Interviewer: A phenylalanine sits on a strand of our target, a HicB-like antitoxin domain protein, in a site that also includes helical residues and an acidic patch. The binder is an antibody Fv.

Target: MFYTVILEPDEDGVWVAECLELLGCFSQGKTQEEALNNIKDAIKLYLEVKQELNMHSQRKVCQVEVA

Starting binder: VH: QVQLVQSGAEVKKPGSSVKVSCKASGGAFKYFSIGWVRQAPGQGLEWVGSVSFVFGTPNYARKFQGRVTITADKSSNIAYMELTSLRFEDTAVYYCARSEPTIVYAAPGAWPDGMDVWGQGTTVTVSS VL: QSALTQPPSASGSPGQSVTISCTGTYNSSSKYVFFSWYQQHAGKVPKLMIFEDNKRPSGVPDRFSGSKSGNTASLTVSGLQAEDEADYYCSSFSVSRATLVFGGGTKLTVL

This is the structural model for those sequences.
């Protein structure tokens, strides 16, 4: 299963990773590789917690194409 | 229905250590973080560190790095904070608090934002 | 390393609105820094009033609202009541630093 991750450095050069498909799923690392490895753990935990908590039934996930 | 119950008050000498426990009940805690916050007499809140039950990897405030160890035992739903090399200025009430489960995981470590359930506090007094 | 600056005191009359500010000392992306607000009455444990900048936990009245602009968070208490007299602490969590910091606190007096 693939997830889309945005990587951005902060003002101190630390990398923040955010998973686009999972609202509020973040990680960080001193390097891009470290942040990417850490987001994998965050994604696994996020999915496990959301399954156990019966995610909000009124939430909608939409995809929008931009030309 | 979630409750956090902390161990009792401690009187310690300078240079010793203290270990405070925080038992969680009334809910599922394997996905939550426990934060530790202290308050010296007449002073404000100060974050010490946090731990998640899943990772067991803590985040520490820089001030306490090297003197604090925060752990979580998933099987018993108990989190611990141990502070070593105690000083007079470590005299404070130490709170544990659960972080809100409705967001977000920052790996590695714990998510300390949104501490919505607080323990009753444990008074630690450092005196000679 | 980062400090959060709050005014040491604030006041208002019953029924008025009061805003308490909380300003960080570094310029970080607001997307990756999250603010919370805690109320503490004398001799009581802190109570979460706002988390994730502007969200209220269940049981917190909607007259408490939070906002963020840049590195400054604000807590607004509208319809001020006598029981709102307390100390208020902001906190910020930085995803990149993996650390939380509290502000020094604001004593709110209801006149």
């Amino acid at each position: 299963m693939f997830y889309t991750v945005i990587l951005e450095p902060d003002e101190d050069g630390v990398w923040v990773a955010e998973c686009l498909e999972l609202l509020g799923c973040f990680s960080q690392g001193k390097t891009q590789e470290e942040a990417l490895n850490n987001i994998k753990d965050a994604i696994k935990l996020y999915l496990e917690v959301k399954q156990e908590l019966n995610m909000h039934s009124q939430r909608k996930v939409c995809q929008v194409e931009v030309a | 229905q979630v409750q956090l119950v902390q161990s009792g008050a401690e009187v310690k000498k300078p240079g010793s250590s203290v270990k405070v426990s925080c038992k969680a009940s009334g809910g599922a805690f394997k996905y939550f973080s426990i934060g530790w916050v202290r308050q010296a007499p007449g002073q404000g809140l100060e974050w010490v560190g946090s731990v998640s039950f899943v990772f067991g990897t803590p985040n520490y405030a820089r001030k306490f790095q090297g003197r604090v160890t925060i752990t979580a035992d998933k099987s018993s739903n108990i989190a611990y904070m141990e502070l070593t090399s105690l000083r007079f200025e470590d005299t404070a009430v130490y709170y544990c608090a659960r972080s809100e489960p409705t967001i977000v995981y920052a790996a590695p470590g714990a998510w300390p934002d949104g501490m919505d359930v607080w323990g009753q506090g444990t008074t630690v007094t450092v005196s000679s | 390393q980062s400090a959060l600056t709050q005014p040491p005191s604030a006041s208002g009359s019953p029924g008025q609105s009061v805003t308490i500010s909380c300003t960080g000392t570094y310029n970080s992306s607001s997307k990756y820094v999250f603010f919370s607000w805690y109320q503490q009455h004398a001799g009581k444990v802190p109570k979460l009033m706002i988390f994730e900048d502007n969200k209220r936990p269940s049981g917190v009245p909607d007259r408490f609202s939070g906002s963020k602009s840049g590195n400054t968070a604000s807590l607004t208490v509208s319809g001020l009541q006598a029981e709102d007299e307390a100390d208020y602490y902001c906190s910020s969590f930085s995803v990149s630093r993996a650390t939380l910091v509290f502000g020094g606190g604001t004593k709110l007096t209801v006149l």

How do they meet?

Designer: That residue is F26. Target residues have no prefix, H: and L: mark the binder's heavy and light chains, and numbering is sequential along each chain. L:Y32 and L:F34 rest against F26, while H:Y31, H:V54 and H:F55 gather around helical L45. All structures and binding outcomes here are computed estimates, and none is measured.

Interviewer: For the first round, rate H:A106L with L:V95I.

Designer: Beneficial, by prediction, so this becomes the parent sequence, the design we build on. In CDR-H3, leucine covers F26 and S27 where alanine only grazes F26. In CDR-L3, isoleucine keeps valine's V16 contact and adds F26. H:Y105 and H:A107 also gain backbone hydrogen bonds to G24 and F26, suggesting that fuller hydrophobic packing settles CDR-H3 along the strand.

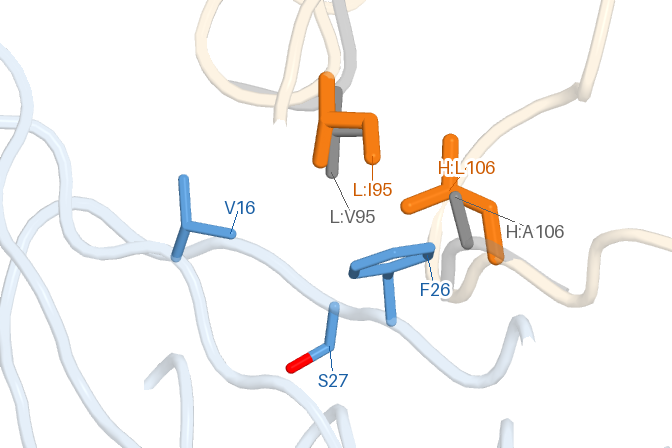
L:V95I and H:A106L beside V16, F26 and S27, with old side chains gray, new ones orange and target residues blue. These views use one predicted model apiece and draw its polar contacts as dashes; the text counts only contacts that most of the models share.

Interviewer: H:I103E, H:D116G and L:S94T together would impair recognition. True?

Designer: Not true; predicted recognition improves, and all three stay. H:E103 only brushes L23 and G24, like the isoleucine it replaces, and the other positions make no lasting target contact. H:F29 gains packing with E52 as H:Y31 loses a hydrogen bond to it. These contacts don't clearly explain the gain.

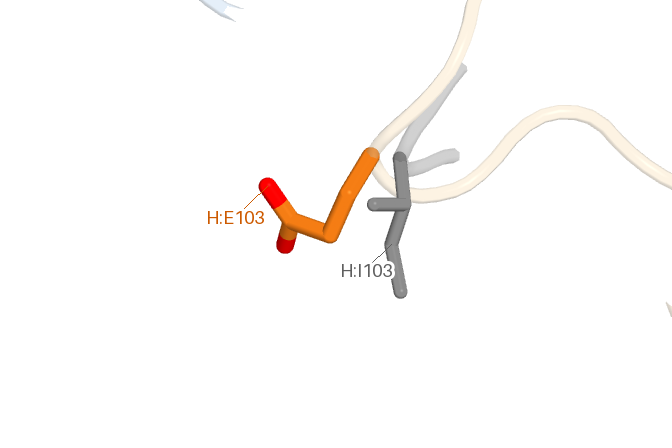
H:I103E, with no target residue near enough to draw.

Interviewer: Does H:P108T improve affinity?

Designer: No, predicted affinity drops sharply. The proline lies against N38, whereas the threonine variant cannot be placed reliably. Proline's rigid ring probably helps hold CDR-H3 in shape.

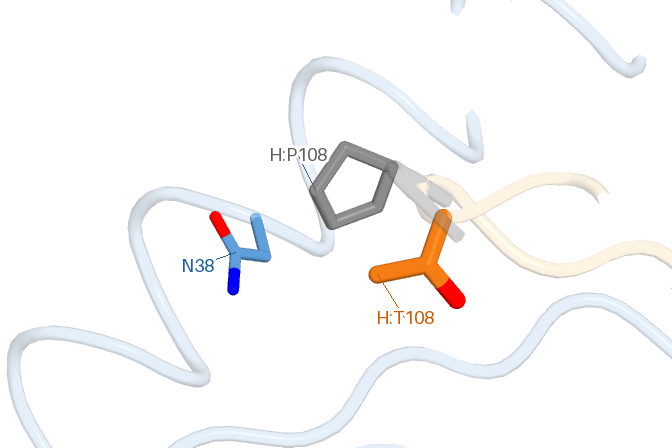
H:P108T beside N38.

Interviewer: True or false: L:A98L would outperform the parent sequence.

Designer: True, as modelled, and it is kept. Alanine scarcely reaches Q28 from CDR-L3, while leucine nestles against it, presumably filling spare room. Elsewhere, H:E103 gains a salt bridge with K50, though H:F29 leaves V49 and E52.

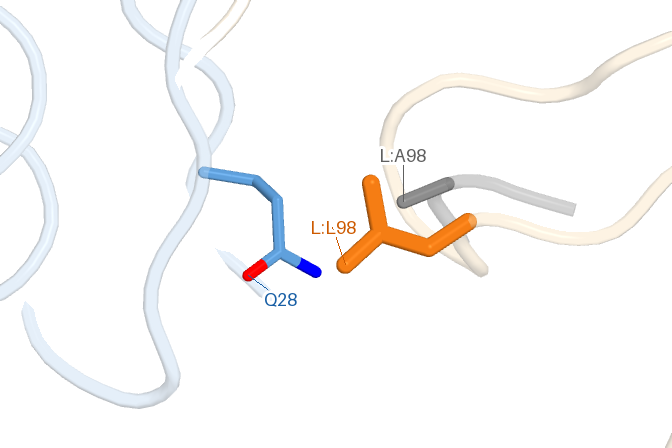
L:A98L beside Q28.

Interviewer: How do you rate H:V104G with H:Y105F?

Designer: Harmful, the predictions say. Glycine gives up valine's packing against F26, and the K50 salt bridge disappears. Phenylalanine keeps tyrosine's backbone bonds and its contacts with L45, Y46 and V49. That makes glycine the likelier cause, though neither is tested alone.

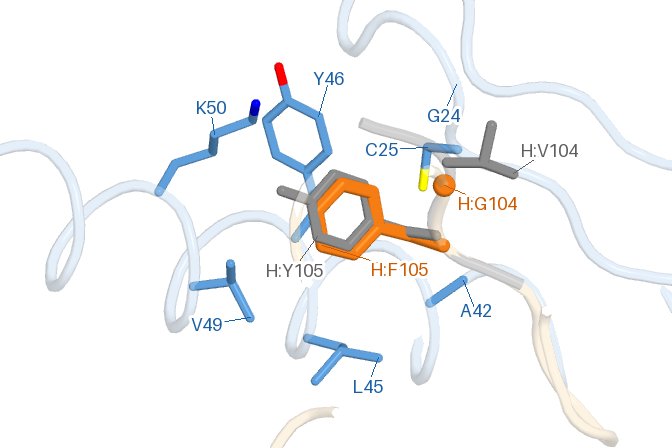
H:Y105F and H:V104G near G24, L45, Y46, V49 and K50.

Interviewer: H:V104G with L:K31R would impair recognition. Is that so?

Designer: It is, and the predicted loss is large. Arginine preserves lysine's salt bridge from CDR-L1 to E18, while the valine's F26 contact and the K50 bridge vanish again. Glycine may both leave a gap and loosen the loop, but the contacts don't show why this pair fares worse.

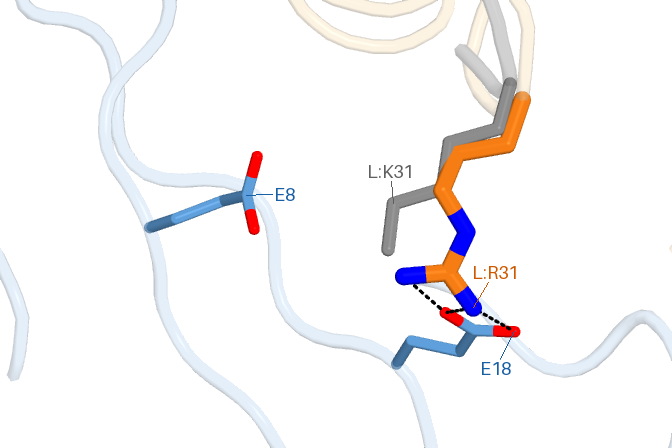
L:K31R beside E8 and E18.

Interviewer: Tell me whether H:L106H with H:A107G improves affinity.

Designer: No, computed affinity falls steeply. Histidine still meets F26, but is more polar than leucine. Glycine loses alanine's backbone bond to F26 and its packing with D41 and A42. Either mutation could unsettle the pairing of loop and strand.

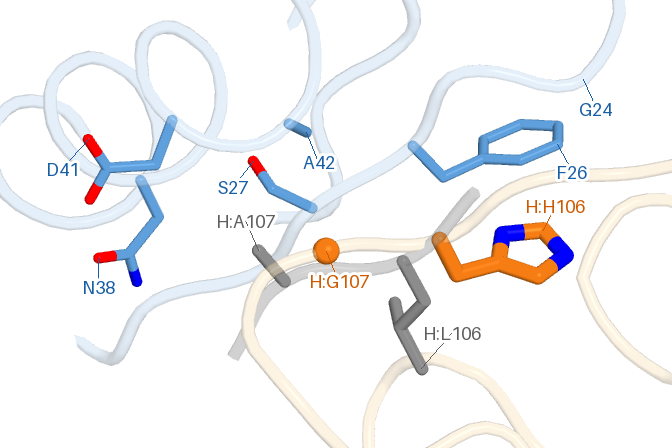
H:A107G and H:L106H near F26, S27, D41 and A42.

Interviewer: True or false: L:I95V would beat the parent sequence.

Designer: False; it is expected to underperform. Valine holds V16 but no longer reaches F26. This reversal isolates one mutation from the first round, and suggests that isoleucine's extra carbon helps by touching the aromatic ring.

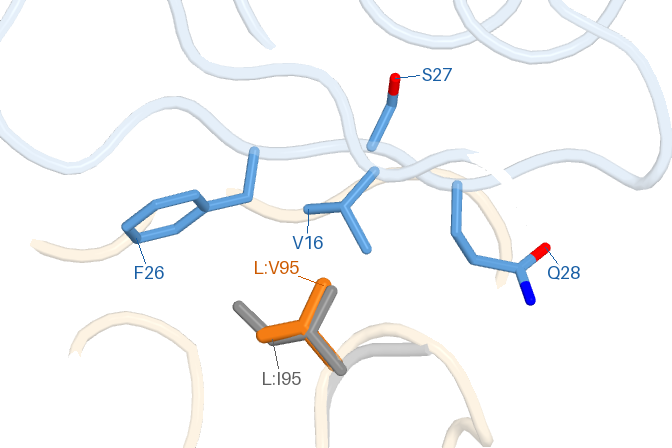
L:I95V beside V16, F26, S27 and Q28.

Interviewer: Rate L:S28G with L:S29N.

Designer: Beneficial in the model, and both carry forward. Neither CDR-L1 serine has a stable target contact, but asparagine hydrogen-bonds to E8 and glycine skims D10 and E11. Q28 also gains hydrogen bonds from the backbones of H:A107 and L:I95. The amide's longer reach or glycine's flexibility could be responsible.

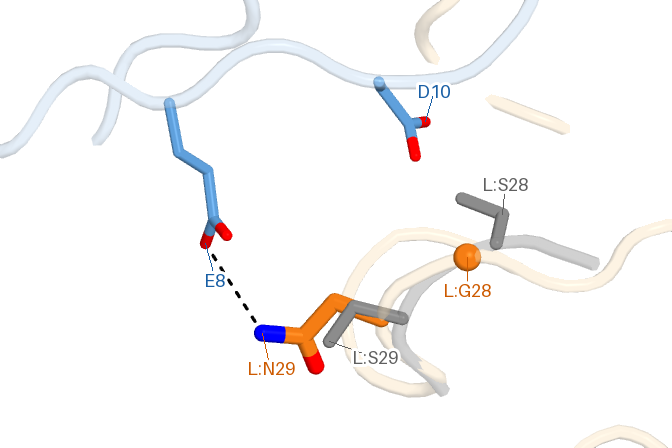
L:S29N and L:S28G beside E8 and D10.

Interviewer: L:N29S, L:F34Y and L:S96T would impair recognition. True?

Designer: Not true; predicted recognition stays about level, and the parent sequence stands. Serine loses the E8 bond, tyrosine only grazes F26 as phenylalanine now does, and threonine keeps serine's contacts with D10, V14 and Q28. A new bond from the L:G28 backbone to E11 may help offset the loss.

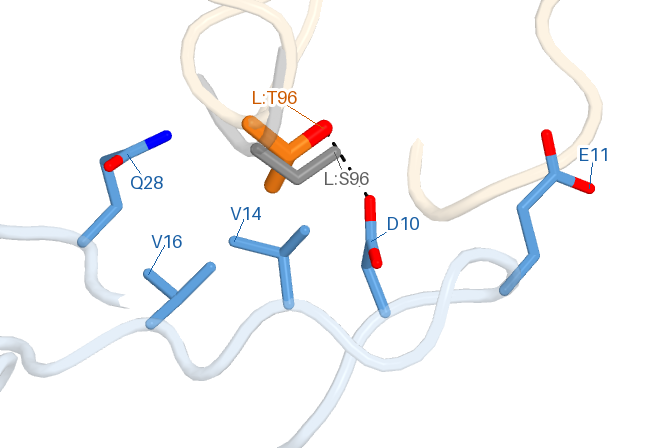
L:S96T near D10, V14 and Q28.

Interviewer: Do H:Y105D, L:Y26Q and L:F34A improve affinity?

Designer: No, expected affinity drops greatly, and no dependable binding arrangement emerges. In the parent sequence, H:Y105 sits against C25, L45, Y46 and V49, a largely hydrophobic surface that probably suits charged aspartate poorly. But L:Y26 engages D10 and E11, and L:F34 brushes F26, so the blame may be shared.

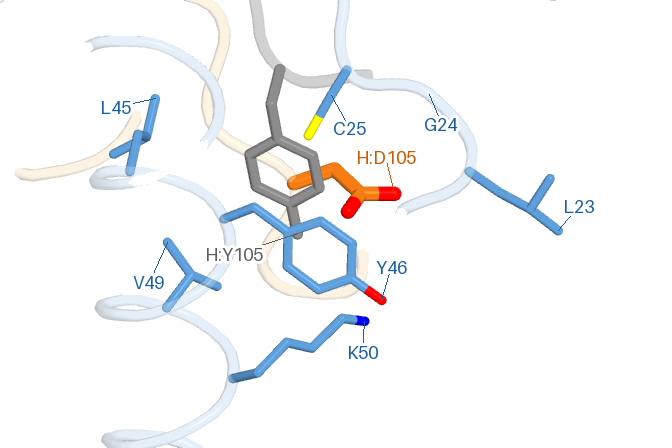
H:Y105D laid onto the parent's pose, near C25, L45, Y46 and V49.

Interviewer: True or false: H:F55W, L:Y26T and L:N27G would outperform the parent sequence.

Designer: False; predicted binding is far weaker. The parent has H:F55 against L45, L:Y26 bonded to D10 and the L:N27 backbone bonded to E11. The variant's placement is uncertain, so crowding by tryptophan and a looser CDR-L1 are only possibilities.

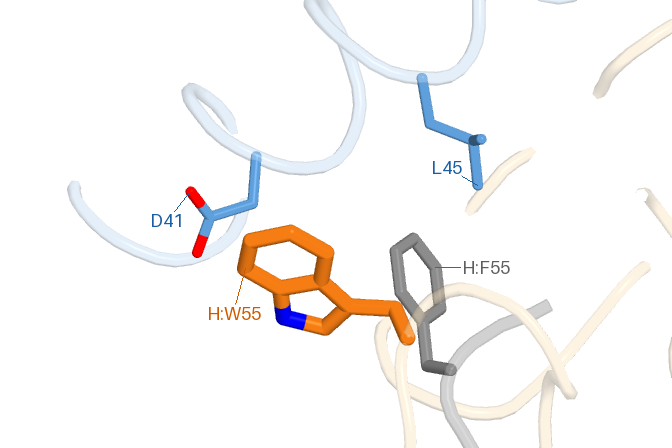
H:F55W beside D41 and L45.

Interviewer: What is your rating of H:Y105W with L:Y32I?

Designer: Very harmful, by prediction, with no trustworthy pose to inspect. Tryptophan may be too bulky for tyrosine's place against the helix. Isoleucine cannot supply the hydroxyl or ring with which L:Y32 engages E8, V16 and F26. Their effects can't be separated.

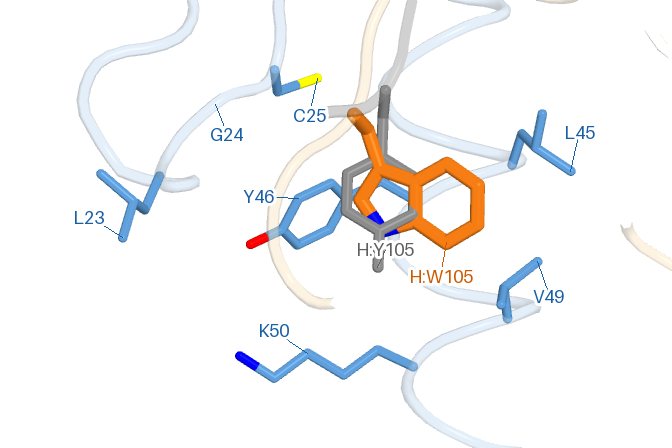
H:Y105W near C25, L45, Y46 and V49.

Interviewer: H:L106S would impair recognition. True?

Designer: True, modelled recognition suffers badly. Serine still contacts F26, but a small polar side chain probably covers the ring less well than leucine. H:A107 also shifts from D41 to N38, and L:N29 loses its E8 bond.

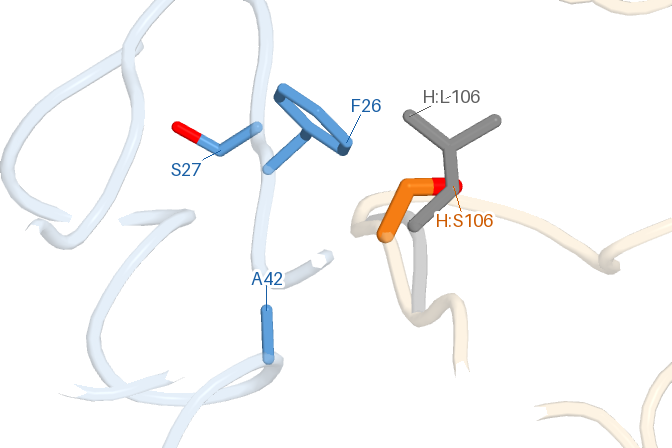
H:L106S beside F26, S27 and A42.

Interviewer: Would H:P58A, H:E103D and H:Y105F improve affinity?

Designer: Yes, predicted affinity improves, and all three are adopted. Neither residue at H:58 in CDR-H2 holds the target, and the shorter aspartate loses the K50 salt bridge. Phenylalanine keeps the backbone bonds and helix packing, trading C25 for K50. The source of the gain is unclear, but the bridge appears dispensable.

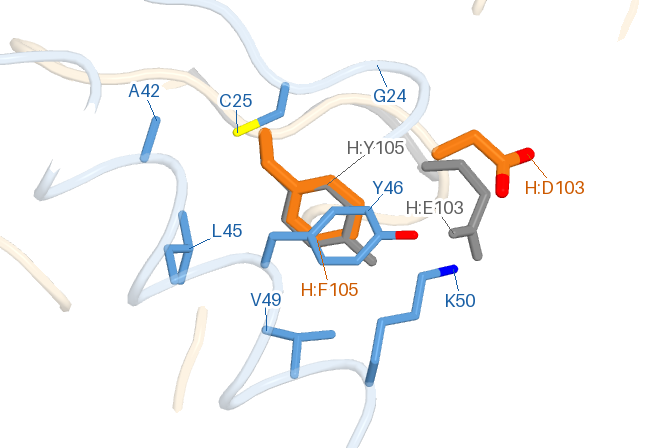
H:Y105F and H:E103D near G24, L45, Y46, V49 and K50.

Interviewer: True or false: H:D103G would outperform the parent sequence.

Designer: False; the two roughly tie in predicted binding, so aspartate stays. Both residues merely skim L23 and G24, suggesting that this side chain contributes little.

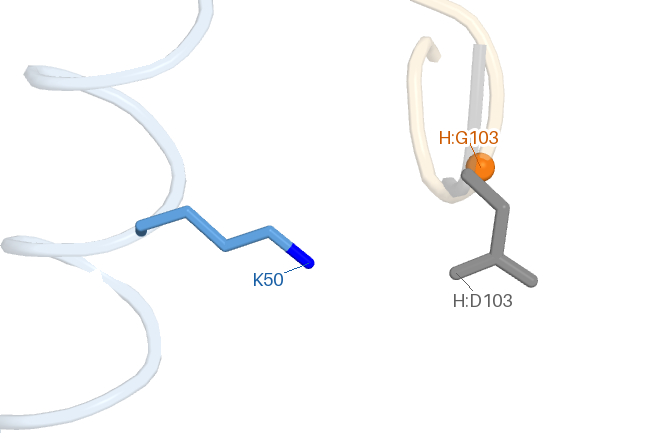
H:D103G beside K50.

Interviewer: Which design comes out best overall?

Designer: The current parent sequence, predicted to bind far better than the start, with a confidently modelled interface. It carries H:P58A, H:I103D, H:Y105F, H:A106L, H:D116G, L:S28G, L:S29N, L:S94T, L:V95I and L:A98L.

Final binder: VH: QVQLVQSGAEVKKPGSSVKVSCKASGGAFKYFSIGWVRQAPGQGLEWVGSVSFVFGTANYARKFQGRVTITADKSSNIAYMELTSLRFEDTAVYYCARSEPTDVFLAPGAWPDGMGVWGQGTTVTVSS VL: QSALTQPPSASGSPGQSVTISCTGTYNGNSKYVFFSWYQQHAGKVPKLMIFEDNKRPSGVPDRFSGSKSGNTASLTVSGLQAEDEADYYCSSFTISRLTLVFGGGTKLTVL

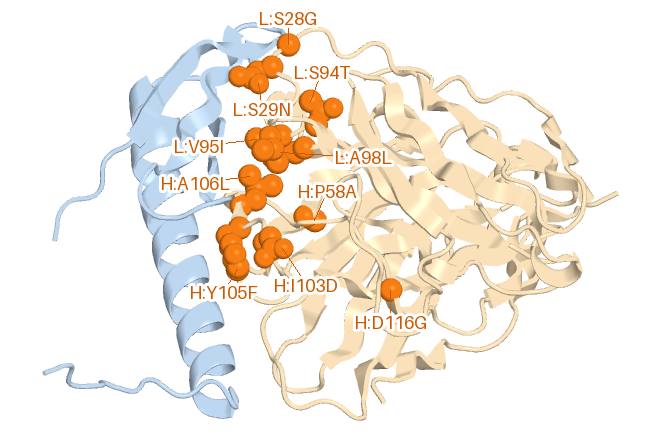
The whole final complex, with the target pale blue, the binder pale orange and side chains that differ from the start as orange spheres.

Interviewer: What does this target want from a binder?

Designer: The predictions favor hydrophobic cover around F26 from H:V104, H:L106, L:I95 and L:Y32, with L:L98 against Q28. They favor a CDR-H3 backbone paired with G24, F26 and Q28 through H:F105 and H:A107, followed by proline at H:108. Single mutations give the clearest support for H:L106, H:P108, L:I95 and L:L98.

Against the helix around L45 and V49, the favored design places aromatic rings: H:F29, H:Y31, H:F55, and phenylalanine or tyrosine at H:105. The acidic patch takes hydrogen bonds from L:Y26, L:N29, L:Y32 and L:S96, and positive charges from L:K31 and L:R97.

The predictions argue against shrinking the aliphatic side chains on F26 or making them polar. On the weaker evidence of combined mutations, they also discourage glycine at H:104 or H:107, aspartate or tryptophan at H:105, and replacing the CDR-L1 tyrosines.